Nanobody variants against a Bacteroidota arginyl-tRNA synthetase

The target was arginyl-tRNA synthetase from Bacteroidota, possibly a single domain of it: MLLNISYNDIKQKKEIDKLVGKPFSIKERLKMGGIGSEKLIISSASVNIRNLLLLDNNINKCNIELRPKGIIVFFRSLLETYGLIIPYFKLKIYKGKAEEYSIYKDSFYIKVLADKKSIHKFFKKIIKNRLENILPSIDE

The starting nanobody, numbered sequentially like the target and not by an antibody scheme, was: QVQLVESGGGLVQAGGSLRLSCAASGFILYFGMVAWYRQAPGKEREWVAAIVIFLDLTKYADSVKGRFTISRDNAKNTVYLQMNSLKPEDTAVYYCYVEALNDYWGQGTQVTVSA

Structure prediction before any mutation:
């Protein structure tokens, strides 16, 4: 679900929390070593996202926030903030031959450059958390 | 076209071992998540083990931890499931599953563990 999240809409916030869980607590964020990515450079995107990025004419960048049940990919367009809300059961991550990660939710995608070890470390955190959420091996 | 071929199933006595293979053509397993699922007669398909090769991540269902090991041979584009200390409750059809841009399932290989 691609949303304009520039405004404090309580109904929208509840909908987001239902899909990906509430934000991690301060204690959880410290234990995880942070829950947000650095600025990521977008190398390509699906048409809906690409059209929004073209309106801003410039730096194709995004950030990723971890949530208990998924992720949110944030980017800006014309001074507004958009979020692609991805629950883990809809999230697919693909690593290409180049140093690049692809993030998919149905027909939506964003591809980002992964030219730093810190970026690979963050994506490993996402994929590990996804496996813990969607695979039932947590008991025991 | 993507094709997944499982092999290595069979009949084995309890306490024995089997090694399952999942060989892929039309897709490079290194770039995806590869998982083993199993389905016993009259039961739902359940997850067993997974590997994300490019991140060197593995995960096991608690029922198989310490007994099963998932591994890969990138040159052969193949993922393996080493199953040790087999129990009758491990009897099932085992499926290879690849999650990439699309989802792919193998046809399955039967594993039967006799008492």
């Amino acid at each position: 679900m691609l949303l304009n999240i520039s405004y404090n809409d309580i109904k929208q916030k509840k909908e987001i929390d239902k899909l990906v869980g509430k934000p991690f607590s301060i204690k959880e964020r410290l234990k995880m070593g942070g829950i947000g990515s650095e600025k990521l450079i977008i190398s390509s995107a699906s048409v809906n996202i690409r059209n929004l990025l073209l309106l801003d004419n410039n730096i194709n960048k995004c950030n990723i926030e971890l949530r208990p049940k998924g992720i949110i990919v944030f980017f800006r367009s014309l001074l507004e903030t958009y979020g692609l809300i991805i629950p883990y059961f809809k999230l697919k991550i693909y690593k290409g031959k180049a140093e690049e990660y692809s993030i998919y939710k149905d027909s939506f995608y964003i591809k980002v450059l992964a030219d730093k070890k810190s970026i690979h470390k963050f994506f490993k955190k996402i994929i590990k958390n996804r496996l813990e959420n969607i695979l039932p091996s947590i008991d025991e | 076209q993507v094709q997944l071929v499982e092999s290595g199933g069979g009949l084995v006595q309890a306490g024995g071992s089997l090694r399952l293979s999942c060989a892929a053509s039309g897709f490079i397993l290194y770039f995806g998540m590869v998982a083993w699922y199993r389905q016993a007669p009259g039961k739902e398909r359940e997850w067993v083990a997974a590997i994300v090769i490019f991140l060197d991540l593995t995960k096991y269902a608690d029922s198989v931890k310490g007994r099963f090991t998932i591994s890969r041979d990138n040159a052969k584009n193949t993922v393996y499931l080493q199953m040790n200390s087999l129990k009758p409750e491990d009897t099932a059809v085992y499926y290879c599953y690849v999650e990439a841009l699309n989802d792919y399932w193998g046809q399955g290989t039967q594993v039967t563990v006799s008492a």

All structures and effects on binding described here were computed, not measured, and each outcome reflects how a prediction rated the modelled interface.

1. F54M+E99Y ranked far lower than the starting design and could not be placed reliably on the target. Binder Phe54, in CDR2, had rested against target Lys95 and Tyr101, while binder Glu99, in CDR3, had formed a salt bridge with target Arg130. The variant gave up both an aromatic ring and a negative charge, and either loss could have been responsible. The starting design remained the incumbent.

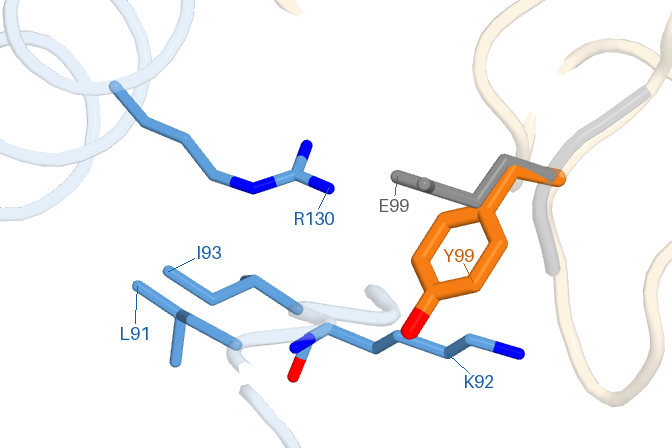
E99Y, laid onto the earlier design's pose, is shown with target Leu91, Lys92, Ile93 and Arg130, with the old side chain gray, the new one orange and target residues blue. Only one of the repeated predictions is pictured each time, with dashes for its possible hydrogen bonds; the discussion ignores those that don't recur across predictions.

2. A100K+L101I, both in CDR3, was predicted to improve binding and became the incumbent. Binder Ala100 had only grazed target Lys92 and Tyr94, whereas the longer lysine lay against Tyr94. Binder Ile101 kept the leucine's contact with target Tyr104, gave up the one with Tyr94 and made a backbone hydrogen bond to target Lys92.

In the binder framework, Glu44 gained a hydrogen bond to target Ser137 and Arg45 a backbone-to-backbone hydrogen bond with target Ile138. These gains may have outweighed the approach of Glu44 to the like-charged target Asp139 and the lost contact between binder Trp47 and target Leu135. Neither edit could be credited alone.

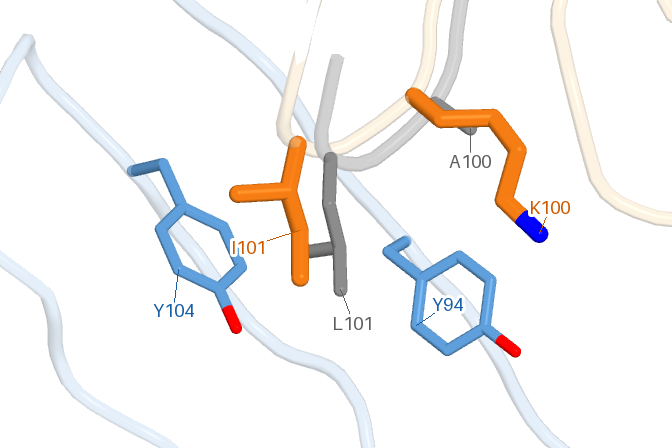
A100K+L101I is shown with target Tyr94 and Tyr104.

3. L55V, in CDR2, ranked lower than the incumbent and was not kept. Like the leucine, binder Val55 touched target Lys124 and Ile127, and it added a backbone hydrogen bond to Lys124. Binder Trp47 and Phe54 also gained contacts, but the framework lost its hydrogen bonds to target Ser137 and Ile138. The local contacts did not explain the decline, though a shorter side chain against this helix may have reseated the binder at the framework's expense.

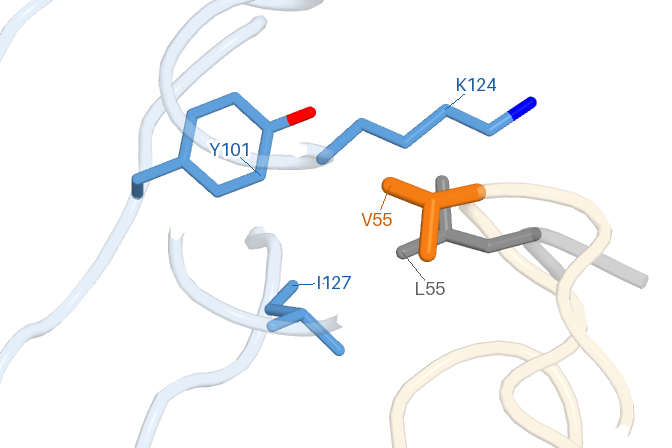
L55V is shown with target Tyr101, Lys124 and Ile127.

4. I101F+D103T was computed to be strongly unfavorable, yielding no trustworthy model of the complex, and was discarded. Both CDR3 positions had engaged target Lys92, binder Ile101 through a backbone hydrogen bond and binder Asp103 through a salt bridge. Threonine could not supply that charge, and phenylalanine may have been too bulky where isoleucine had met target Tyr104. The variant did not separate these possibilities.

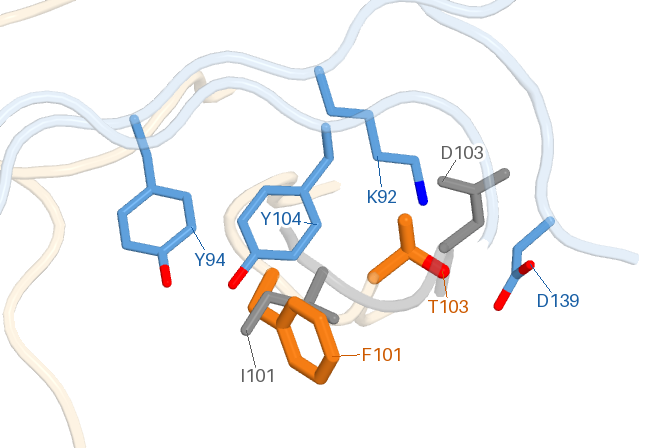
I101F+D103T is shown with target Lys92, Tyr94, Tyr104 and Asp139.

5. L57F was predicted to impair binding severely, so the leucine stayed. Binder Leu57, in CDR2, had nestled among the helical target residues Lys124, Ile127, Lys128 and Leu131. Phenylalanine reached only Lys128 and Leu131, and the binder shifted on the target. Binder Met33 and Trp47 found new contacts, but the framework hydrogen bonds to target Ser137 and Ile138 were lost. A broad, rigid ring probably fitted this helix surface less well than a branched aliphatic chain.

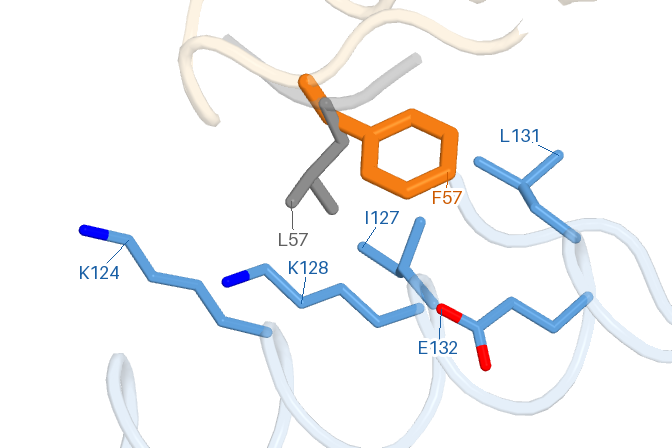
L57F is shown with target Lys124, Ile127, Lys128, Leu131 and Glu132.

6. D103N ranked far below the incumbent and was dropped. Binder Asp103 had paired with target Lys92, and with asparagine in its place the bound arrangement became uncertain. Asparagine has nearly the same size and shape as aspartate but is neutral, which suggested that the charge itself mattered. The loss of this charge could also have sufficed to explain variant 4.

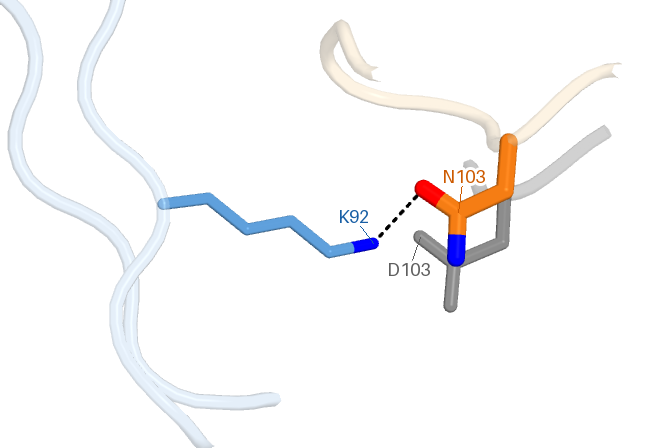
D103N is shown with target Lys92.

7. D103Q was computed to be highly unfavorable and was not retained. Glutamine offered a longer reach and could in principle have accepted a hydrogen bond from target Lys92, but no dependable binding mode emerged. Extra length evidently did not make up for the missing salt bridge.

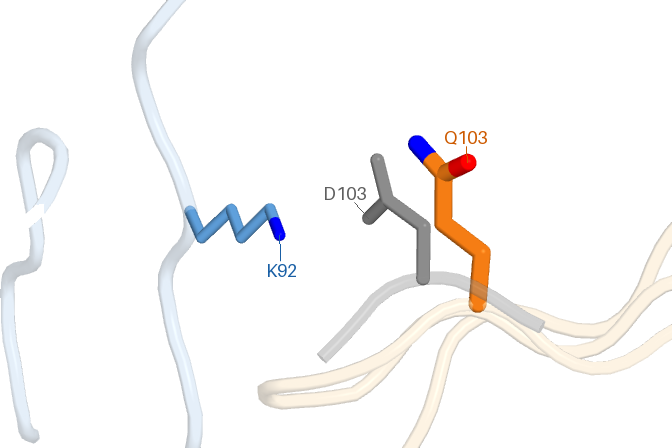
D103Q is shown with target Lys92.

8. D103S ranked much lower, leaving the incumbent unchanged. The small hydroxyl side chain could not form a salt bridge with target Lys92, and the binder's placement was again unresolved. Neutral residues of differing size had now fared alike at binder position 103, which pointed to a need for negative charge more than to a problem of fit.

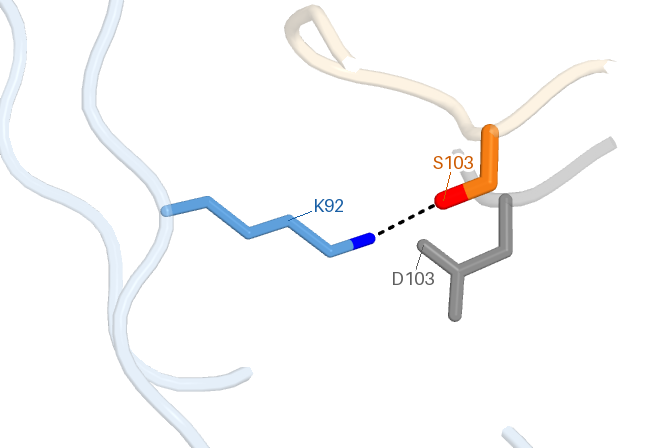
D103S is shown with target Lys92.

9. F31R, in CDR1, ranked higher and was carried forward with A100K+L101I. Binder Phe31 had leaned on target Lys95 and Gly96, where a strand runs into a loop. Arginine preserved the contact with Lys95, formed a backbone-to-backbone hydrogen bond with it and also hydrogen bonded to the backbone of Gly96. Nearby, binder Phe27 gained contact with target Tyr94, binder Met33 with target Arg130 and binder Phe54 with target Ile127. The exposed target backbone apparently suited a long hydrogen-bond donor better than a nonpolar ring, despite the neighboring lysines.

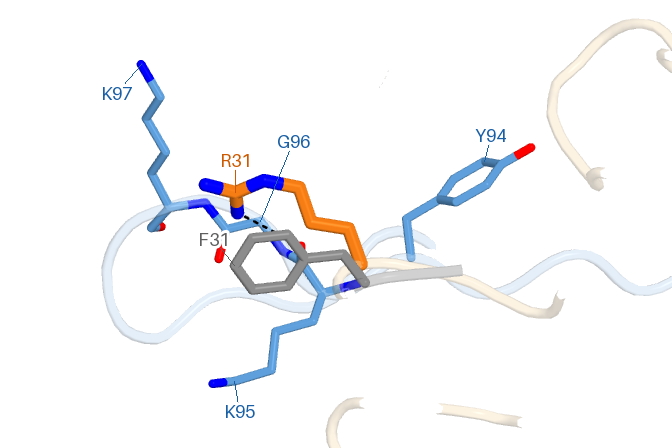
F31R is shown with target Tyr94, Lys95, Gly96 and Lys97.

10. A50P, in CDR2, was predicted to impair binding and was set aside. Binder Ala50 had lain at the edge of contact with target Leu131 and Ile134. Proline pressed directly against Leu131, but binder Val52 and Leu57 both lost touch with that residue, although Leu57 picked up target Ile127. The proline ring may have displaced better-placed neighbors, and its restricted backbone, which lacks an amide hydrogen, may also have strained the binder.

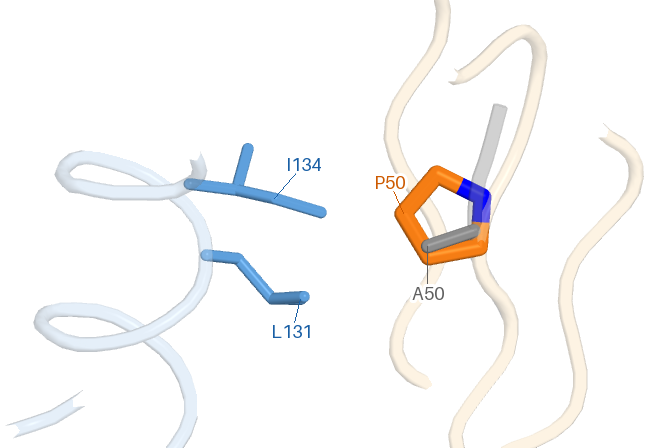
A50P is shown with target Leu131 and Ile134.

11. With L55Y, the design ranked far lower, and the edit was rejected. Binder Leu55 had sat against target Lys124 and Ile127, whereas the tyrosine variant had no well-defined position on the target. The large, polar-tipped ring was presumably hard to accommodate beside the helix. Since the smaller valine had also ranked lower, the site seemed to favor an aliphatic side chain of about leucine's size.

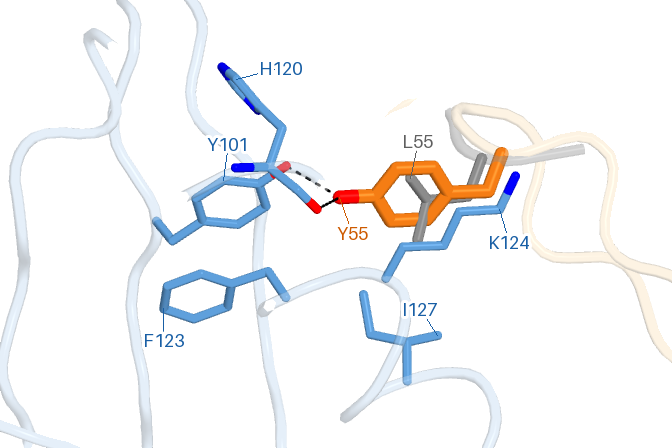
L55Y is shown with target Tyr101, His120, Phe123, Lys124 and Ile127.

12. Y30Q+F54L was computed to be very unfavorable and was not adopted. Binder Tyr30, in CDR1, had only brushed target Lys95, but binder Phe54 had spanned target Lys95, Tyr101 and Ile127, linking the strands to the helix. Neither replacement held a consistent contact. The backbone hydrogen bond from binder Arg31 to Lys95 disappeared, as did the contacts of binder Phe27 with target Tyr94 and binder Met33 with target Arg130. Losing the Phe54 ring was the likelier cause, in keeping with variant 1, although that position was never changed alone.

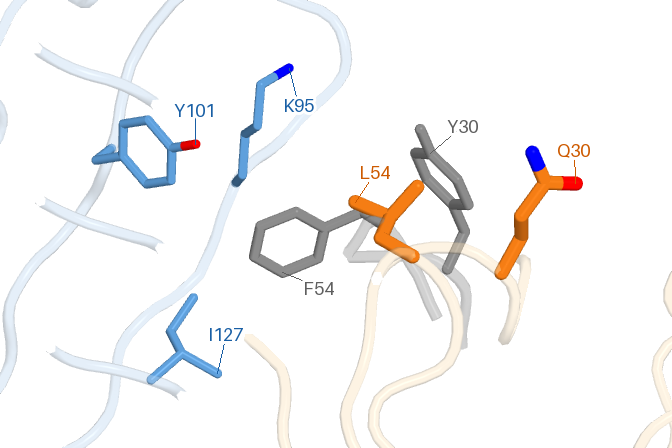
Y30Q+F54L is shown with target Lys95, Tyr101 and Ile127.

13. M33W, in CDR1, was predicted to impair binding greatly, and methionine was retained. Binder Met33 had lain along target Arg130, whereas tryptophan met target Leu131, Ile134 and Leu135 in a shifted complex. Binder Trp47 and Ile101 gained contacts, but binder Phe27 left target Tyr94 and the framework hydrogen bonds to target Ser137 and Ile138 broke. The bulky indole seemed to reach its hydrophobic partners only by moving the binder off its other anchors.

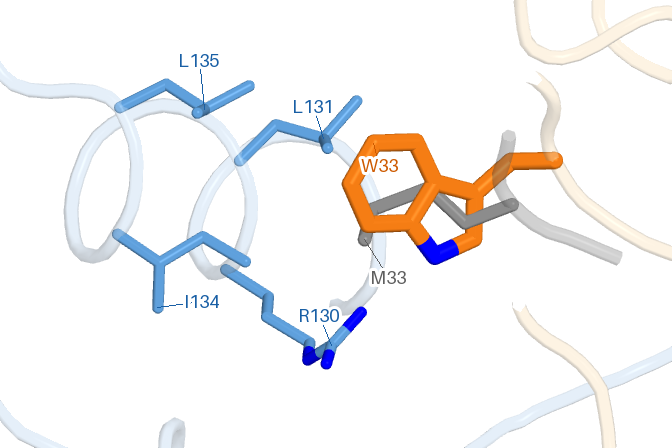
M33W is shown with target Arg130, Leu131, Ile134 and Leu135.

14. F27Y, in CDR1, was computed to be favorable and joined the incumbent's edits. Binder Tyr27 rested against target Tyr94 as the phenylalanine had, and binder Lys100 gained a contact with target Tyr104. No hydrogen bond from the added hydroxyl to the target was seen, so the contacts explained the gain only in part. The edit may have settled CDR1 and CDR3 more closely around the two target tyrosines.

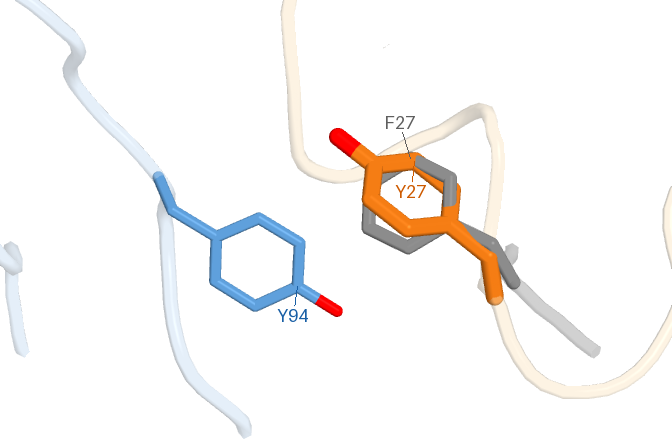
F27Y is shown with target Tyr94.

15. I28M ranked lower and was not kept. Binder Ile28, in CDR1, had made only marginal contact with target Tyr94, and methionine made no lasting contact at all. The damage appeared in its neighbors: binder Tyr27 lost Tyr94, while binder Arg31 lost its packing against target Tyr94 and Lys95 and came close to the like-charged target Lys97. The branched isoleucine may have supported the shape of CDR1 in a way that flexible methionine did not.

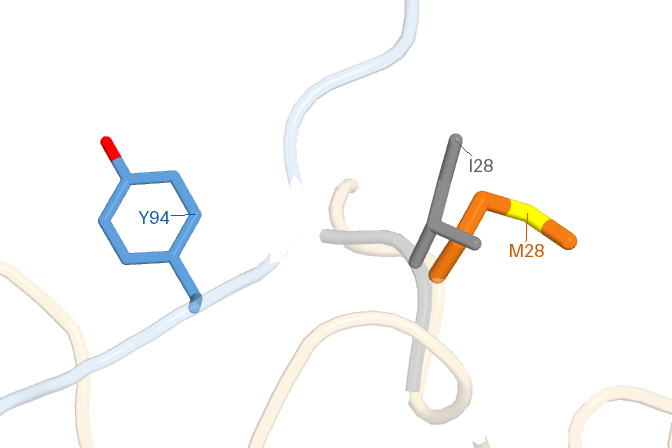
I28M is shown with target Tyr94.

The best design was variant 14, carrying F27Y+F31R+A100K+L101I. It ranked far higher than the starting design, and its interface was predicted with confidence. Its sequence was: QVQLVESGGGLVQAGGSLRLSCAASGYILYRGMVAWYRQAPGKEREWVAAIVIFLDLTKYADSVKGRFTISRDNAKNTVYLQMNSLKPEDTAVYYCYVEKINDYWGQGTQVTVSA

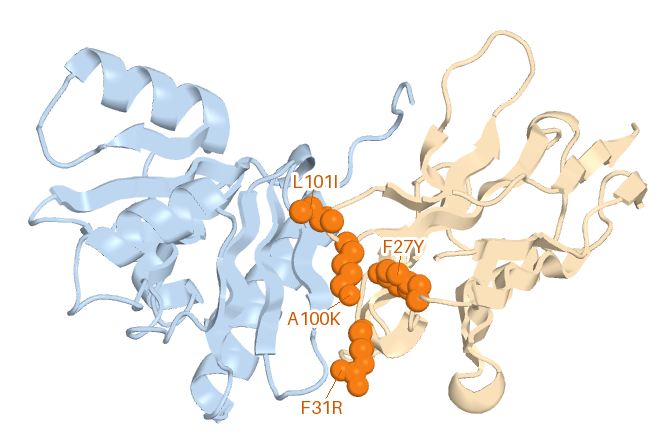
The whole final complex is shown with the target pale blue, the binder pale orange and the side chains that differ from the start as orange spheres.

The predictions favored a binder that met this target's basic residues with acidic ones. The clearest case was binder Asp103 opposite target Lys92. Binder Glu99 paired with target Arg130 but was never tested alone, and the reverse pairing of binder Lys59 with target Glu132 was not varied.

Along the target strands, the favored design placed an aromatic Tyr27 against target Tyr94, a long Lys100 across target Tyr94 and Tyr104, and an aliphatic Ile101 against Tyr104. Binder Arg31 supplied hydrogen bonds to the backbone of target Lys95 and Gly96. On the target helix from Lys124 to Leu131, the predictions favored moderately sized nonpolar side chains at binder Met33, Val52, Leu55 and Leu57, with the ring of binder Phe54 bridging to the strands. Binder framework residues Glu44, Arg45 and Trp47 held the target loop from Ile134 to Ile138, and several lower-ranked variants lost hydrogen bonds there.

The changes to avoid, as predicted, were neutral residues at binder position 103, aromatic bulk at 33, 55 or 57, shortening Leu55, proline at 50, methionine at 28 and, less certainly, removal of the Phe54 ring. A new local contact was often outweighed when established ones elsewhere were lost.